# Designing a minibinder for a winged helix-turn-helix regulator

The target is a winged helix-turn-helix transcriptional regulator from Spirosomataceae, or possibly one domain of it.

Target sequence: MTDSHLLLGNRLGALANAISDRLQRDLIPTQPVGNSQLSVLVVLHSFPGATVEDMSQALDLSHSNLVRVVEQLRQMALLEKKPGKDSRSNALFITPASEIILTDFYRQRDAQMQAVLTVLTSDEQQTLAALVNKLLTNFPNGHENDGRICRYCDIDFCTRADCPMHTADEVFAA

Starting minibinder, 82 residues: DAKDMAKEMMKENPEFRESFKEIVEMAKEGNKSLEEYAEIIAEIMEQFKDDPKISTALIVLEIMLRRTDDPDEFIFKFAGDQ

Co-folded model of the target and the binder:
């Protein structure tokens, strides 16, 4: 085993930190809603009708925190409650106001990622995409980290059936 | 839609409608920059920061304003349903 393997590990860690800082420290704090609020809206955009219990299991957030965040969003008219399949739960849906906020967020996030990727040719980006997908599909302990890793993903863009971290139908069975 | 939702929230608060008239008068004069509109919206956001529905309406308005090709026309049409 050559030292190039250890160098790649160092550089991969540095890149992960740089990308994470760009999103978590520079982009997300400028949004008109908080981190937990944004995560809930993202999940409900991808999985309309999810309940607090569904989201608690998927996002690895406490039930009490989710109840508080959902009520904040309801007061802002960013989500609505409807009777769920279980009479003791509510199905949650985002509102058109939330769709505007999320579309704006995804455009900003895409701009941030394109700024990072612009040094790569189209062929290099295609190769990188295949390698990233392979790593995510086989990520160690992926089941325990799925909700946290994908908490800001636009599932319409990643396709629900092909998501390497979790299958949309399995997590939020309709 | 988001525009109609924001308009309904604004109708519920007469004090907000009065504050919003300043933006409408700017739009009637025309040739205003996005920065000029953003400054007034920020002042109104601070005034109504404790009203979650008005805050959401202003967030939606600001985002839509940044996207339109004609800010004066957008504001004027938005207010014309008042």
């Amino acid at each position: 085993m050559t030292d190039s393997h250890l160098l790649l590990g160092n550089r991969l860690g540095a890149l992960a930190n740089a990308i994470s800082d760009r999103l978590q420290r520079d982009l997300i704090p400028t949004q008109p809603v908080g981190n937990s609020q944004l995560s809930v809206l993202v999940v409900l955009h991808s999985f309309p009708g999810a309940t607090v219990e569904d989201m608690s299991q998927a996002l690895d957030l406490s039930h009490s925190n989710l109840v508080r965040v959902v009520e904040q969003l309801r007061q802002m008219a960013l989500l609505e409650k409807k009777p769920g399949k279980d009479s003791r739960s509510n199905a949650l849906f985002i509102t058109p106001a939330s769709e505007i906020i999320l579309t704006d967020f995804y455009r900003q996030r895409d701009a941030q990622m394109q700024a990072v990727l612009t040094v790569l040719t189209s062929d290099e980006q295609q190769t990188l995409a295949a390698l990233v997908n392979k790593l995510l599909t086989n990520f160690p302990n992926g089941h325990e980290n799925d909700g946290r890793i994908c908490r800001y993903c636009d599932i319409d863009f990643c396709t629900r059936a092909d998501c390497p971290m979790h299958t949309a139908d399995e997590v939020f069975a309709a | 839609d988001a525009k109609d939702m924001a308009k309904e929230m604004m109708k519920e608060n007469p004090e907000f409608r009065e504050s919003f008239k300043e933006i409408v008068e700017m739009a009637k004069e025309g040739n205003k920059s996005l920065e000029e509109y953003a400054e007034i919206i920020a002042e109104i956001m601070e005034q109504f920061k404790d009203d979650p529905k008005i805050s959401t309406a202003l967030i939606v308005l600001e985002i839509m304003l940044r996207r339109t090709d004609d800010p004066d026309e957008f504001i004027f049409k938005f207010a014309g349903d008042q």

The site comprises the target's helical residues Q75, M76, P96, A97, I100, I101, D104 and R107, and its loop residues P32, A77, L78 and T95. The binder meets it with helices 1 and 4. All structures and outcomes here come from computer prediction, with nothing measured in a lab.

Each variant mutates the current lead, initially the starting design, and is compared with it.

## I59L and M64K

What happens when I59L and M64K are made together in helix 4? The variant ranks far lower. In the lead, I59 rests against the target's P32 and I101, while M64 only grazes the target's I100. The variant has no reliable pose. Reshaping a hydrophobic contact or placing a charge near one could be responsible, but the mutations cannot be separated.

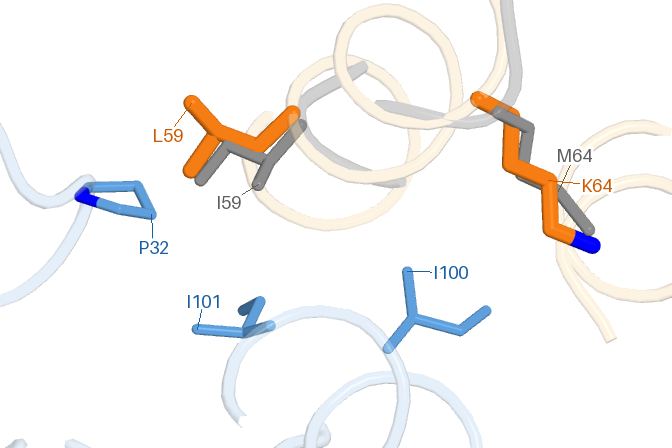
I59L and M64K near the target's P32, I100 and I101, with old side chains gray, new ones orange and target residues blue. Dashes in these pictures mark polar contacts in a single prediction; the discussion ignores those that don't recur across predictions.

## K53G and I63L

How does helix 4 take K53G with I63L? The result is a large predicted loss. K53 hardly reaches the target's Q75, whereas I63 lies against its I100, I101 and D104. Glycine can destabilize a helix, and leucine branches differently from isoleucine. Either might matter, and the variant's placement is too uncertain to tell.

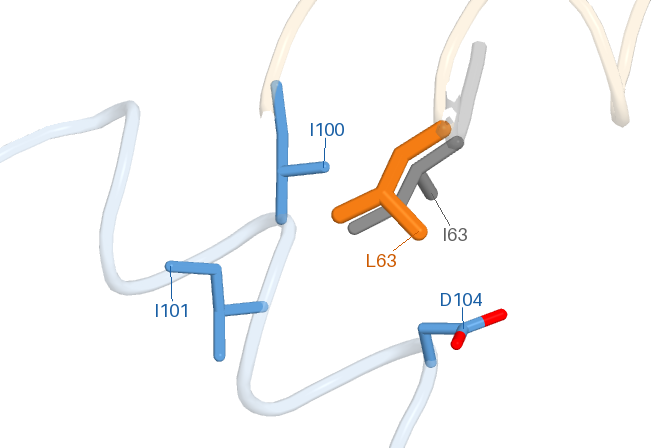
I63L with the target's I100, I101 and D104.

## A2K and T56F

What about A2K in helix 1 with T56F in helix 4? This pair ranks much lower, with no dependable binding mode. A2 sits against the target's P96 and I100. T56 hydrogen-bonds to the backbone of the target's M76 and touches its L78. Phenylalanine cannot make that side-chain bond, and both replacements are bulkier, so lost bonding and crowding are plausible causes.

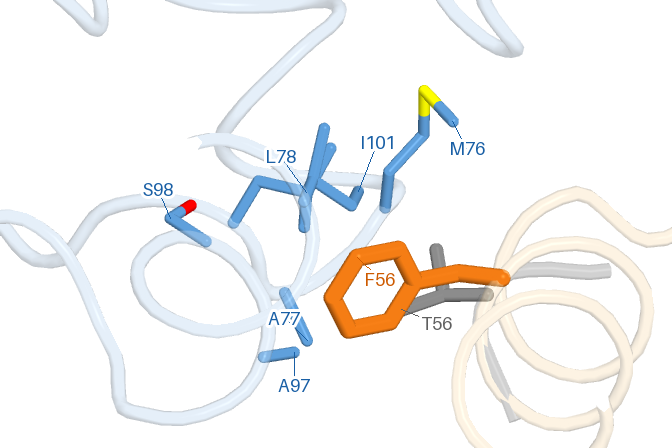
T56F, laid onto the earlier design's pose, with the target's M76, A77, L78, A97, S98 and I101.

## M9L

Does M9L in helix 1 change the ranking? It stays about level, and the mutation is not kept. M9 only brushes the target's M76 and A77, and leucine makes no consistent contact. The binder's R67 also stops packing against the target's R107. Neither contact appears to contribute much.

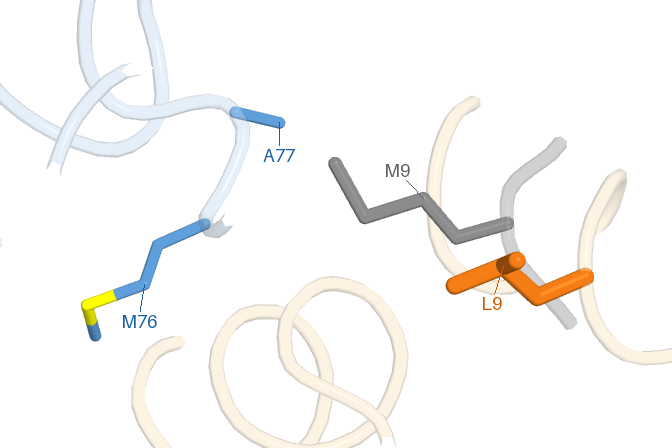
M9L beside the target's M76 and A77.

## T56M and V60L

How do T56M and V60L fare, a turn apart on helix 4? They bring a large predicted loss. Methionine lacks the hydroxyl that bonds T56 to the target's M76 backbone, and leucine adds bulk where V60 meets the target's A97. The model cannot place this variant with confidence, so either explanation remains an inference.

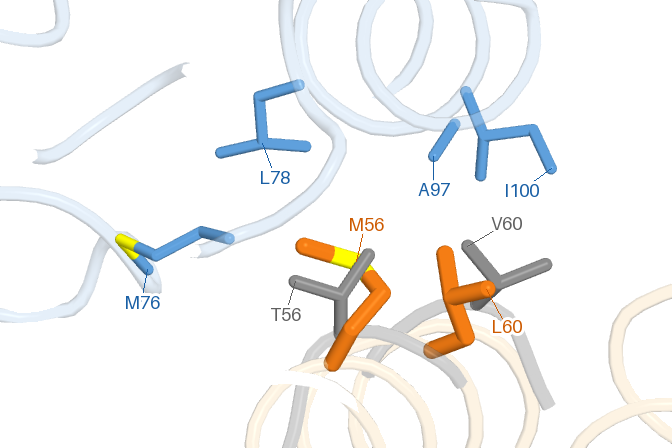
T56M and V60L with the target's M76, L78, A97 and I100.

## R67E

What does reversing a charge on helix 4 with R67E do? The ranking is essentially unchanged, so the lead stands. R67 lies against the target's R107, positive beside positive. Glutamate ends up near the target's D104, negative beside negative. One unfavorable pairing seems to replace another.

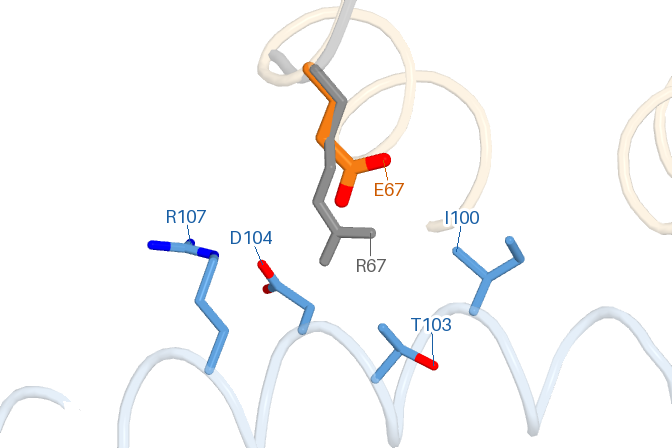
R67E with the target's I100, T103, D104 and R107.

## D1N and M9L

What if D1N, at the binder's N-terminus, accompanies M9L? There is no clear predicted gain or loss, and neither is kept. D1 skims the target's P96, while asparagine has no lasting contact. L9 again stays off the target. Removing the first residue's negative charge brings no evident benefit here.

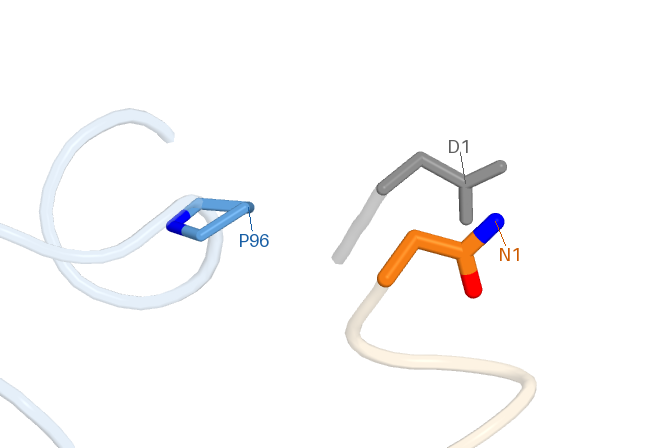
D1N near the target's P96.

## A2G

What follows from trimming helix 1 with A2G? The variant ranks about the same and is set aside. Alanine's methyl group meets the target's P96 and I100, whereas glycine only just reaches I100. That small hydrophobic contact appears dispensable.

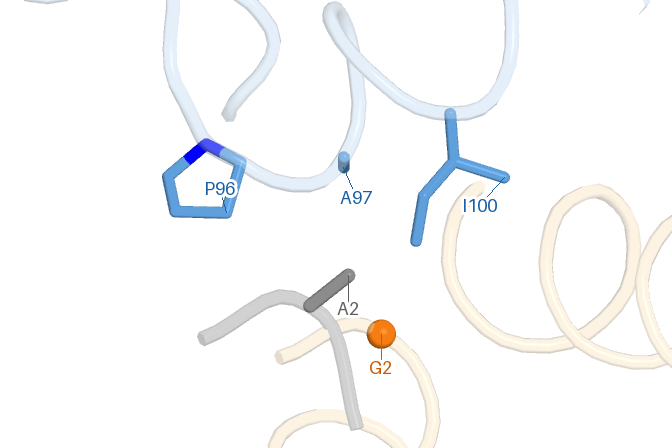
A2G with the target's P96, A97 and I100.

## M9L and I59S

How does M9L fare alongside I59S in helix 4? The variant ranks lower. Serine keeps the contact with the target's P32 but loses its I101, which the binder's V60 now touches. L9 remains uninvolved. Since M9L alone is neutral, the likely cause is putting a small polar side chain against a hydrophobic surface.

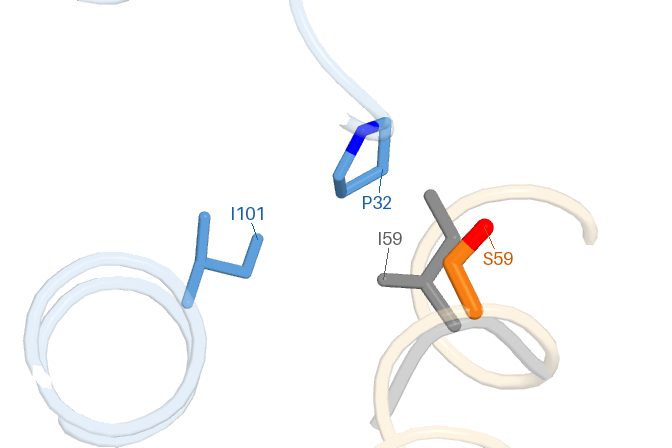
I59S with the target's P32 and I101.

## I63A

What does shortening a helix 4 side chain with I63A do? It causes a large predicted loss, leaving no trustworthy pose. Isoleucine spans the target's I100, I101 and D104, and alanine is probably too short to cover them. This single mutation marks I63 as a likely anchor.

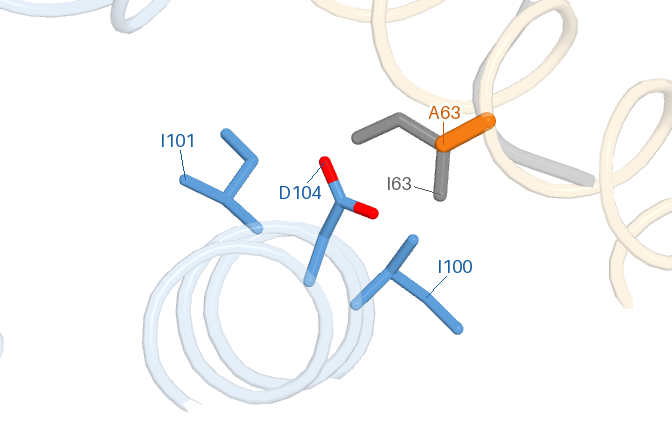
I63A, laid onto the earlier design's pose, with the target's I100, I101 and D104.

## I63L

And I63L on its own? It ranks lower, though less severely than with K53G. Leucine still meets the target's I100, I101 and D104, but the binder's R66 loses its salt bridge to D104. Leucine matches isoleucine in size, so shape seems to matter, perhaps by positioning neighboring residues. The steeper earlier drop suggests that K53G adds a cost in that pair.

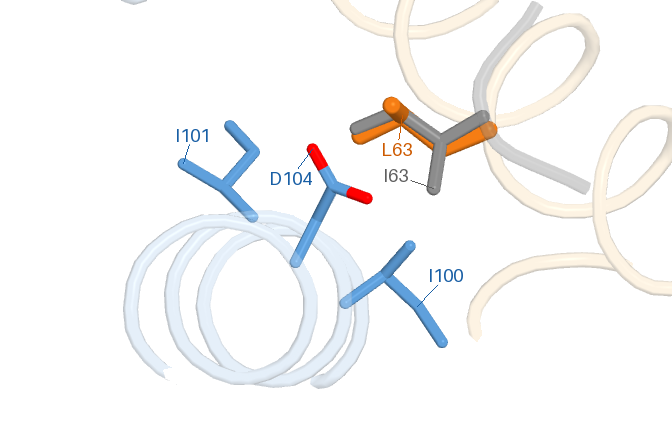
I63L against the target's I100, I101 and D104.

## P52H and T56I

How do P52H and T56I, early in helix 4, compare with the lead? They rank far lower, and the pose becomes uncertain. P52 nestles against the target's Q75 and M76, where histidine would present a larger, more polar ring. Isoleucine keeps threonine's branching but cannot hydrogen-bond to the target's M76. Every T56 replacement comes with a large predicted loss, although each has a second mutation that could share the blame.

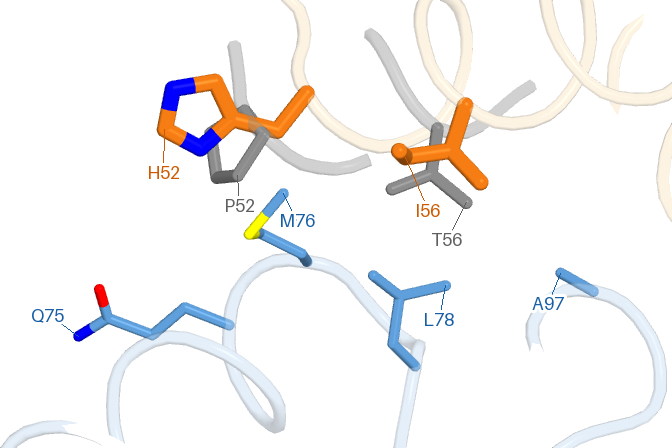
T56I and P52H with the target's Q75, M76, L78 and A97.

## R67L

What about an uncharged side chain, R67L? The ranking holds steady, and the starting design remains the lead. Leucine removes the like-charge pairing with the target's R107 but scarcely touches that residue. Relieving the repulsion is apparently not enough on its own.

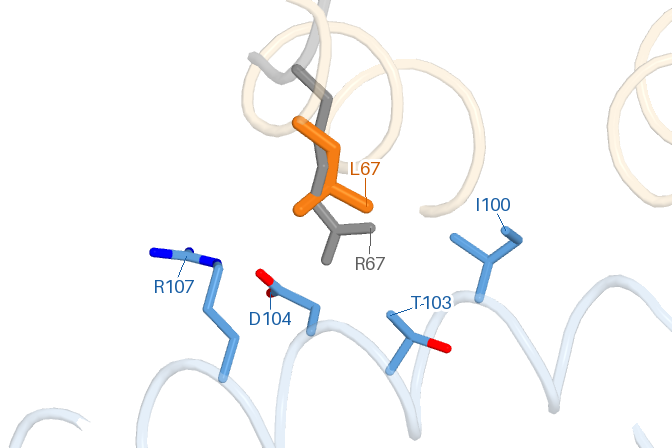
R67L with the target's I100, T103, D104 and R107.

## D1S

How does D1S at the N-terminus fare? It gives a predicted gain and becomes the current lead. Serine, like aspartate, only grazes the target's P96. Nearby, the binder's M5 gains packing against P96, while its R67 stops packing against the target's R107. Helix 1 may settle a little differently, but the contacts do not fully explain the gain. Charge removal alone is an unlikely reason, given the neutral D1N variant.

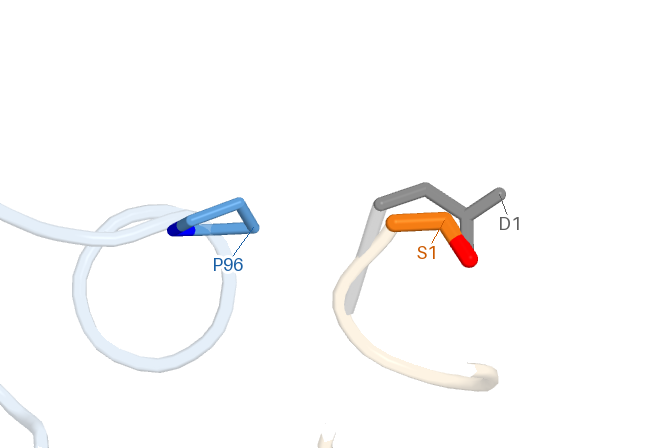
D1S beside the target's P96.

## A2L and I59L

What do A2L and I59L do to the lead carrying S1? The variant ranks much lower. L2 meets the target's A97 and I100 instead of P96 and I100, and L59 keeps the target's P32 but loses I101. The binder's M5 comes away from the target's T95 and P96, while its V60 and M64 move onto I100. The binder seems to shift into a poorer fit, though neither mutation can be singled out.

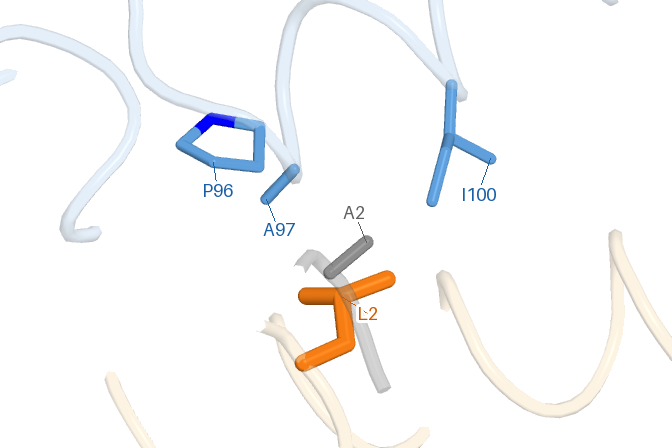
A2L with the target's P96, A97 and I100.

## S33T and R67Y

What comes of S33T in a binder loop with R67Y in helix 4? The variant ranks higher, and both mutations join D1S in the lead. Neither serine nor threonine at 33 holds a contact with the target. Tyrosine ends the like-charge pairing with the target's R107, packs against R107 and D104, and hydrogen-bonds to D104. An uncharged ring with a hydroxyl suits these oppositely charged neighbors and adds bonding that glutamate and leucine do not. That makes R67Y the likelier contributor, although it is never tested alone.

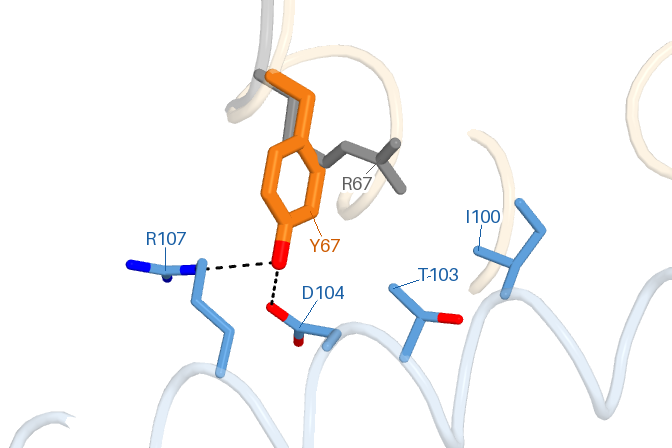
R67Y with the target's I100, T103, D104 and R107.

## The resulting design

The best design overall carries D1S, S33T and R67Y. It ranks higher than the start and has a confidently predicted interface.

Final sequence: SAKDMAKEMMKENPEFRESFKEIVEMAKEGNKTLEEYAEIIAEIMEQFKDDPKISTALIVLEIMLRYTDDPDEFIFKFAGDQ

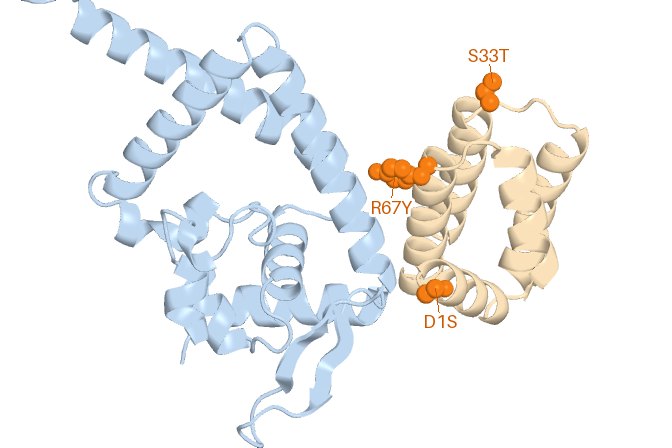
The whole final complex, with the target pale blue, the binder pale orange and side chains that differ from the start as orange spheres.

## What this target wants

The predictions favor a closely fitted helix 4. The clearest requirement is isoleucine at binder position 63, against the target's I100 and I101, where alanine and even leucine rank lower. Isoleucine is also favored at 59, reaching the target's P32 and I101. Paired mutations support, less directly, keeping T56 for its bond to the target's M76 backbone, with compact P52 and V60 nearby.

At the target's D104 and R107, the predictions favor keeping the binder's R66 salt bridge and, probably, placing tyrosine at 67. Glutamate or leucine there offers no advantage.

At the N-terminal end, serine is favored at 1, with M5 lying against the target's T95, P96 and A97. Position 2 accepts alanine or glycine, and position 9 accepts methionine or leucine. The changes to avoid are shrinking or reshaping the isoleucines at 59 and 63 and, more tentatively, removing the T56 hydroxyl or adding bulk at 2, 52, 56 or 60.